# Minibinder variants against an HTH hxlR-type domain-containing protein

The binder covered a mixed surface on this bacterial HTH hxlR-type domain-containing protein: helices and strands bearing basic and aromatic side chains, and a nonpolar loop of valine and prolines.

Target sequence: MAKSKSLEACPVYKTAMILDGKWTILIFRDLLANKVVRFNELRRSLGSISPKTLTERLTELEDQGLVSRKVYAEVPPRVEYSLTEKGKGLSAVFDSMAKFGDKWLR

Starting 78-residue minibinder: SIEEKIKELELTKEQIKKLKEKSLAAQDATTLLFDELIKNAKSEKRKKALEEFYEKLMDDWDEKGQEYIEAADKLAKQ

Backbone model:
Amino acid sequence: MAKSKSLEACPVYKTAMILDGKWTILIFRDLLANKVVRFNELRRSLGSISPKTLTERLTELEDQGLVSRKVYAEVPPRVEYSLTEKGKGLSAVFDSMAKFGDKWLR
Amino acid sequence: SIEEKIKELELTKEQIKKLKEKSLAAQDATTLLFDELIKNAKSEKRKKALEEFYEKLMDDWDEKGQEYIEAADKLAKQ
Repeated sequence: MAKSKSLEACPVYKTAMILDGKWTILIFRDLLANKVVRFNELRRSLGSISPKTLTERLTELEDQGLVSRKVYAEVPPRVEYSLTEKGKGLSAVFDSMAKFGDKWLR
Repeated sequence: SIEEKIKELELTKEQIKKLKEKSLAAQDATTLLFDELIKNAKSEKRKKALEEFYEKLMDDWDEKGQEYIEAADKLAKQ
């Protein structure tokens, strides 16, 4: 249920703002396609993203509760990223976007 | 050797200490260190050397990462 007083309270707007980043959609695509992804795997998949930008985006997604970061205390440490339950909720949104693209954006 | 490769980067002792510390913390922390070093590099030759070392380190991370950390530790103490 959207609040009538503020655009920032609108659920559709809030969801759109999560996806507003240049790299955010591609990060979610990779995380939805794979159970667990390491930092360097994301970097290579996204190609031209700088390491700083990728770190910033992942931190933002972690802060929003959409991505889980897990550090394994090995030498060297292994860091893994995955979607939280909240982050997995975006799967239906991406499915709908794909259906629209398939039908209307040849 | 890895020690020789680190020496070729001509890092300060403080930068070598950071290489050890960031690598012990996480792979993404190490990536941030190299992003800073590459952006601040004074020549294309040094920038290329840092980029090549970083790519090799990332490729080697799972199997040889401990060797990189030990080499940095040794050089930081000398």

All structures and binding effects here came from computation, not measurement. Each design was made from the best one so far, called the reference, and compared with it.

## A25Q

The change was A25Q, and the predicted hold on the target became much tighter. Like the alanine before it, Gln25 in binder helix 2 only grazed target Val71 and Pro77, so its contacts did not explain the gain. Elsewhere, binder Thr31 moved from target Pro51 to Thr55. This design became the reference.

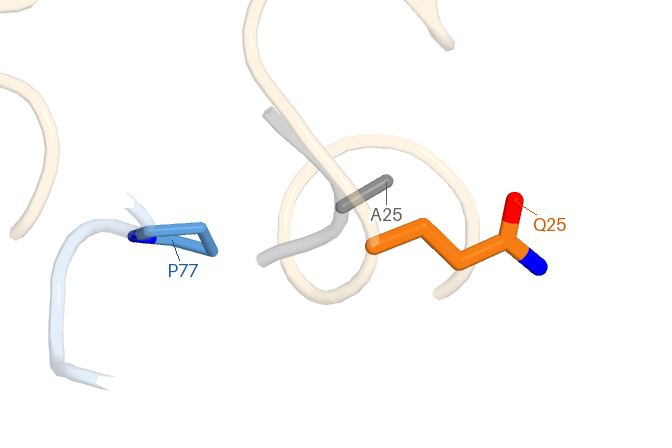
A25Q beside target Pro77, with the old side chain gray, the new one orange and the target blue. The close-ups each come from a single predicted structure, whose polar contacts are dashed; the text follows the consensus of the predictions, so the two can differ.

## G65W

Relative to the reference, G65W was predicted to strongly disfavor complex formation. Gly65 in binder helix 4 had skimmed target Pro76, whereas tryptophan lay against Val75, Pro76 and Pro77. However, binder Met58 lost its contacts with target Phe39 and Asn40, suggesting that fitting the bulky ring disturbed the helix's seating.

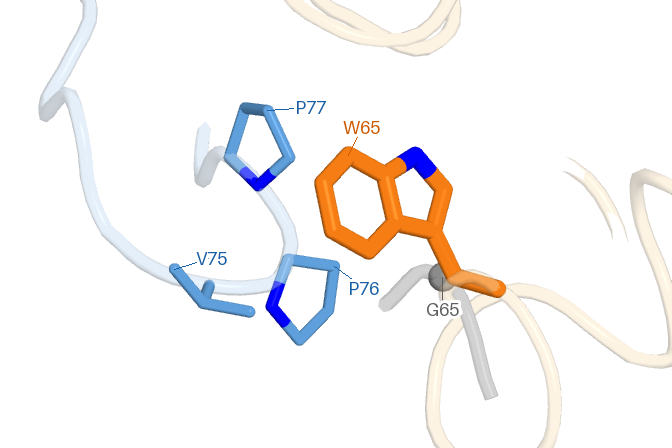
G65W with target Val75, Pro76 and Pro77.

## L24K+Q25S+W61Y+D62A

For L24K+Q25S+W61Y+D62A, the computed call was far worse. No reliable bound structure emerged. Binder Asp62 had formed a salt bridge with target Arg38, which alanine cannot do, and binder Trp61 had hydrogen-bonded to the backbone of target Pro77. No replacement could be blamed individually.

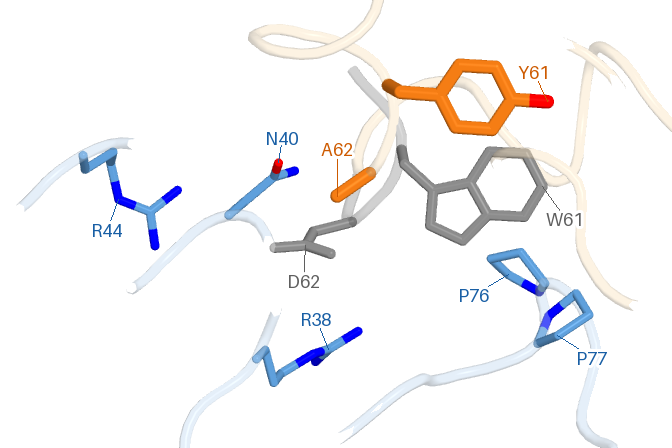
D62A and W61Y laid onto the earlier pose, with target Arg38, Asn40, Pro76 and Pro77.

## S23N+A26L+Q27Y+D35G

Variant S23N+A26L+Q27Y+D35G had sharply decreased predicted affinity, and its placement was uncertain. In the reference, binder Gln27 had hydrogen-bonded to target Asn40, and binder Asp35 had paired with target Lys52. Losing these polar links may have contributed, as may putting flexible glycine in a helix.

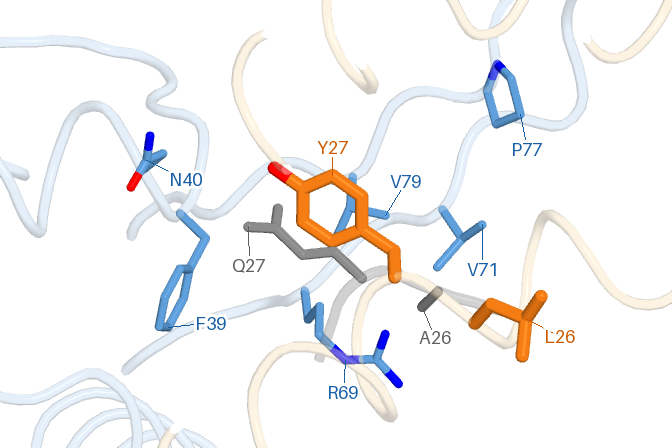
Q27Y and A26L with target Phe39, Asn40 and Val71.

## E55G

With E55G, the modelled hold became looser. Glu55 in binder helix 4 had rested against target Pro51, while glycine made no lasting contact. The cost could have reflected the missing side chain, a less stable helix, or both.

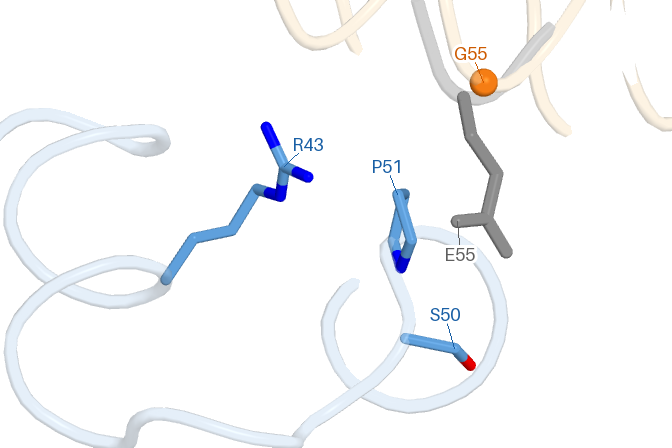
E55G with target Arg43, Ser50 and Pro51.

## L24F+D35R+D59S+D62E

Compared with the reference, L24F+D35R+D59S+D62E was expected to heavily disfavor the complex. Its binding geometry was unresolved. Binder Asp35, Asp59 and Asp62 had formed salt bridges with target Lys52, Arg43 and Arg38, respectively. Reversing one charge, removing another and extending the third plausibly spoiled the match to this basic surface.

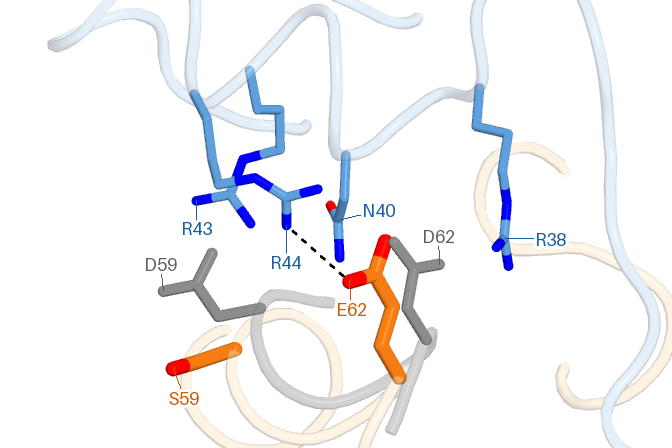
D62E and D59S with target Arg38, Asn40, Arg43 and Arg44.

## A26D

The prediction for A26D was much worse. Ala26, in a binder loop, had leaned on target Val71. Aspartate instead paired with target Arg69, while binder Gln27 lost its hydrogen bond to target Asn40 and binder Met58 left target Phe39. The new salt bridge apparently did not repay those losses.

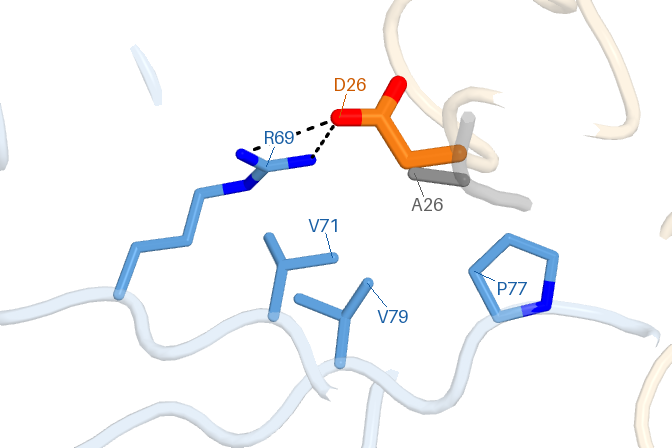
A26D with target Arg69, Val71, Pro77 and Val79.

## S23I+Q27E+Y54H+W61Y

Variant S23I+Q27E+Y54H+W61Y showed greatly increased predicted affinity, and the binder shifted on the target. Binder Ile23 met target Pro76, a nonpolar pairing, where serine had only brushed Pro77. Binder Glu27 exchanged glutamine's contacts with target Phe39 and Asn40 for a salt bridge to Arg38.

Binder His54 gave up tyrosine's contact with target Pro51, and binder Tyr61 stayed on target Pro76 without tryptophan's hydrogen bond to Pro77. The new charge pair and loop contact may have outweighed these losses, but no replacement was isolated. All four were carried forward with A25Q as the new reference.

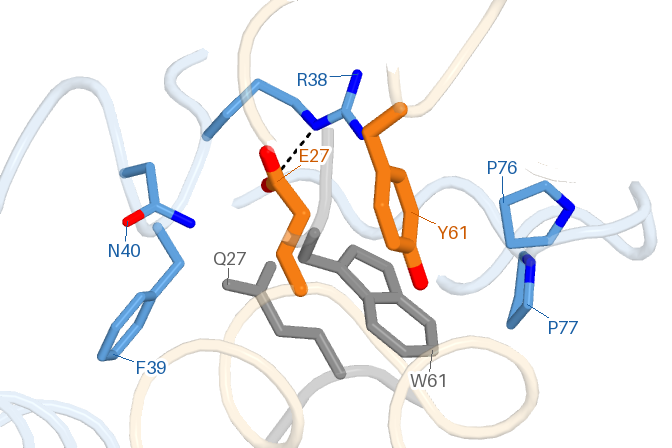
Q27E and W61Y with target Arg38, Phe39, Asn40, Pro76 and Pro77.

## D62S

After D62S, the predicted grip was looser. In binder helix 4, serine kept a hydrogen bond to target Arg38 where aspartate had made a salt bridge, suggesting that the charge mattered. Binder Ile69 also lost contact with target Pro76.

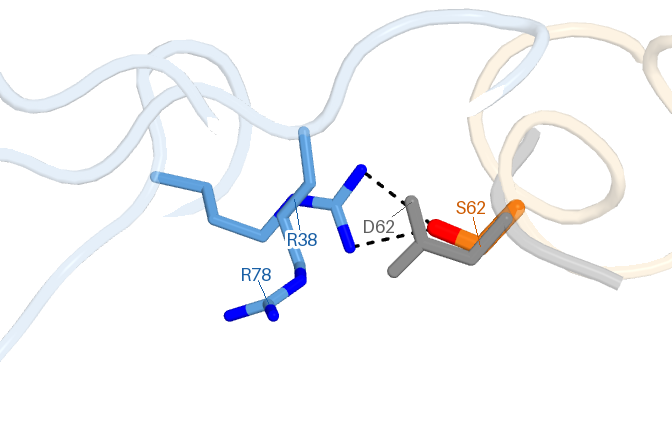
D62S with target Arg38 and Arg78.

## A26Y+D28N+M58T+G65I

Against the reference, A26Y+D28N+M58T+G65I strongly disfavored association in the model. No dependable pose was found. Neutralizing binder Asp28 removed the charge that had paired with target Arg69, and isoleucine added bulk at binder position 65, as tryptophan had earlier. Either could have hurt, but the four effects were inseparable.

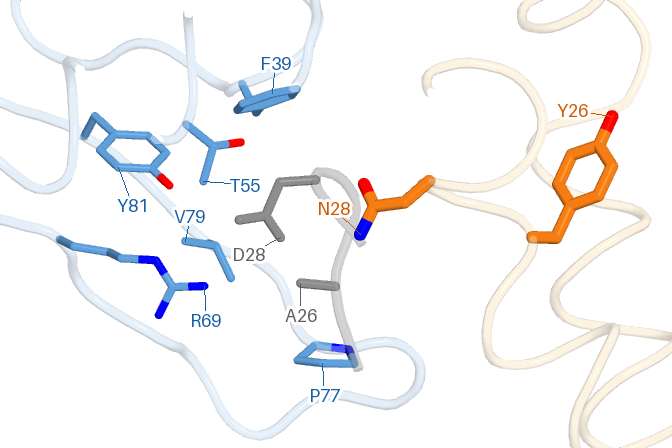
D28N and A26Y laid onto the earlier pose, with target Phe39, Arg69, Pro77 and Val79.

## Q25N+T31S+M58E+I69M

The computed verdict on Q25N+T31S+M58E+I69M was far worse. Binder Asn25, Ser31 and Met69 kept their predecessors' contacts. Binder Glu58 stayed against target Asn40 and added salt bridges to Arg43 and Arg44, while binder Glu55 lost its backbone hydrogen bond to Arg44. The neighboring acids may have competed, but the contacts did not clearly explain so large a drop.

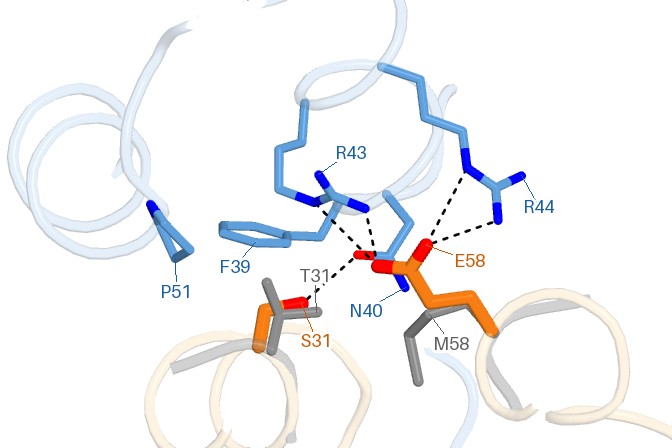
T31S and M58E with target Phe39, Asn40, Arg43, Arg44 and Pro51.

## E55D

Variant E55D had much lower predicted affinity than the reference. Binder Glu55 had bridged target Arg43 and Arg44 and made a backbone hydrogen bond to the latter. Aspartate retained only the Arg44 salt bridge. With the same charge but one carbon fewer, it probably lacked the reach for both arginines.

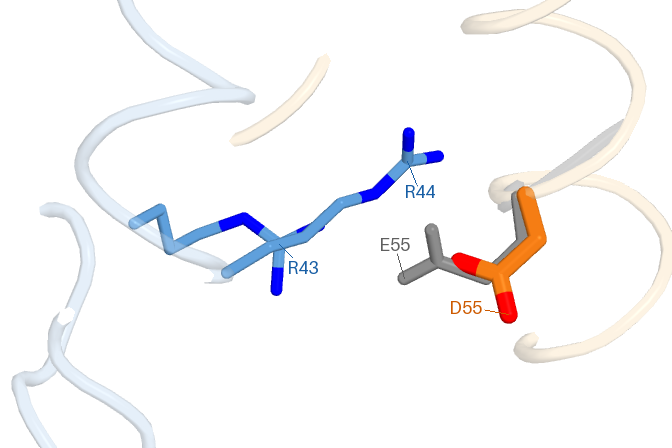
E55D with target Arg43 and Arg44.

## D35N

The replacement D35N left the computed hold far looser. Asp35 in binder helix 3 had touched target Pro51, whereas asparagine sat against Lys52. Binder Glu27 lost its salt bridge to target Arg38, and binder Ile23 left target Pro76, so removing this charge seemed to unsettle the wider interface.

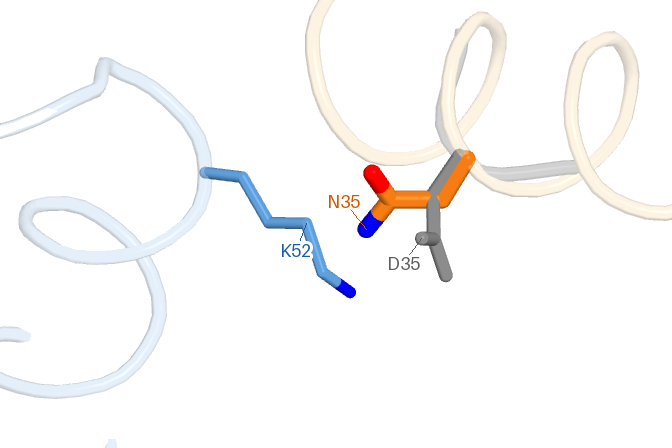
D35N with target Lys52, the old binder laid onto the new pose.

## A26T

Relative to the reference, A26T was predicted to leave complex formation about the same. Binder Ala26 had lightly touched target Arg69, Pro77 and Val79, and threonine settled against Val79. The loop apparently had room for this small side chain, but it was not carried forward.

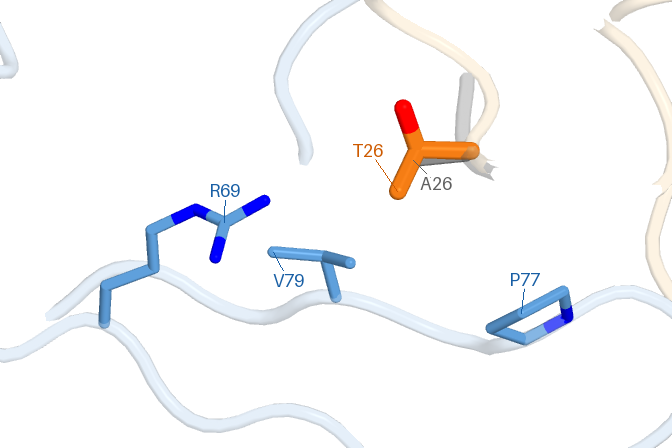
A26T with target Arg69, Pro77 and Val79.

## L32E

For L32E, the modelled call was no real difference. Leu32 in binder helix 3 had contacted target Pro51 and Lys52. Glutamate kept the Pro51 contact and hydrogen-bonded to target Thr55, seemingly an even trade. The reference retained leucine.

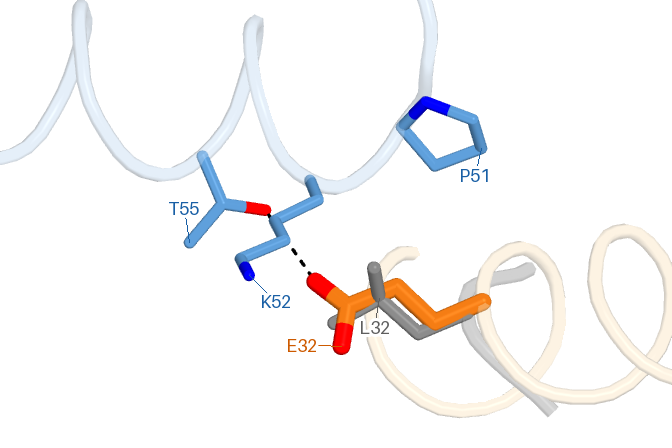
L32E with target Pro51, Lys52 and Thr55.

## L32Y

In variant L32Y, predicted affinity fell steeply. Tyrosine left target Pro51 and Lys52 to lie on Thr55 and hydrogen-bond to Thr59. Binder Ile23, Glu27 and Thr31 lost their packing against target Pro76, Arg38 and Phe39, respectively, suggesting that the large ring displaced the binder.

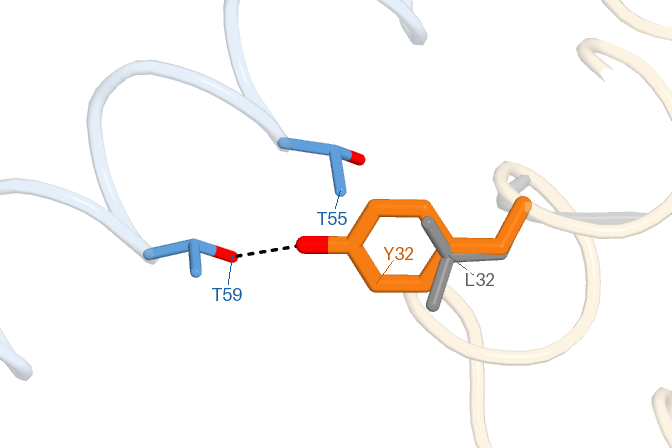
L32Y with target Thr55 and Thr59, the old binder laid onto the new pose.

## E27Y

With E27Y, the expected hold was much looser, and the binder could not be placed with confidence. Binder Glu27 had lain along target Arg38 in a salt bridge. Tyrosine could not supply that charge, and its bulk may have added to the cost.

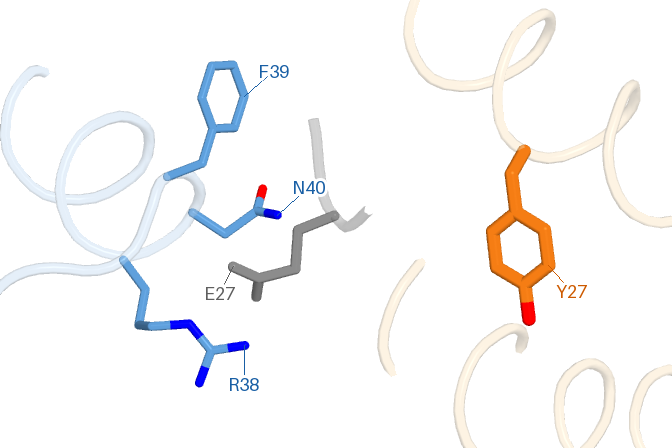
E27Y laid onto the earlier pose, with target Arg38, Phe39 and Asn40.

## S23I+A25Q+Q27E+Y54H+W61Y

The best design combined A25Q with S23I+Q27E+Y54H+W61Y. It ranked far above the start in predicted binding, and its interface was modelled with confidence.

Final sequence: SIEEKIKELELTKEQIKKLKEKILQAEDATTLLFDELIKNAKSEKRKKALEEFHEKLMDDYDEKGQEYIEAADKLAKQ

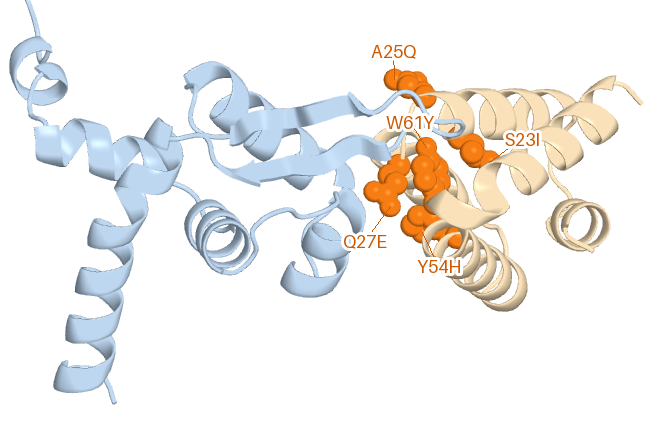
The final complex, with the target pale blue, the binder pale orange and side chains that differ from the start as orange spheres.

## What the predictions favored

The predictions favored binder acids facing the target's arginines: Glu27 and Asp62 at Arg38, Asp28 at Arg69, Glu55 across Arg43 and Arg44, and Asp59 at Arg44. Single replacements supported keeping the charge at binder positions 27, 35 and 62, and glutamate's length at 55.

Binder Ile23, Tyr61 and Ile69 supplied nonpolar surface around target Pro76. Binder Thr31 and Met58 met target Asn40, with the threonine also covering Phe39 and Pro51. Glutamine was favored over alanine at binder position 25 despite little contact, while 26 tolerated threonine and 32 tolerated glutamate.

The predictions argued against large aromatics at binder positions 27, 32 and 65, and against aspartate at 26 in the earlier pose. An added salt bridge or more packing did not ensure a gain, particularly when established contacts were lost elsewhere.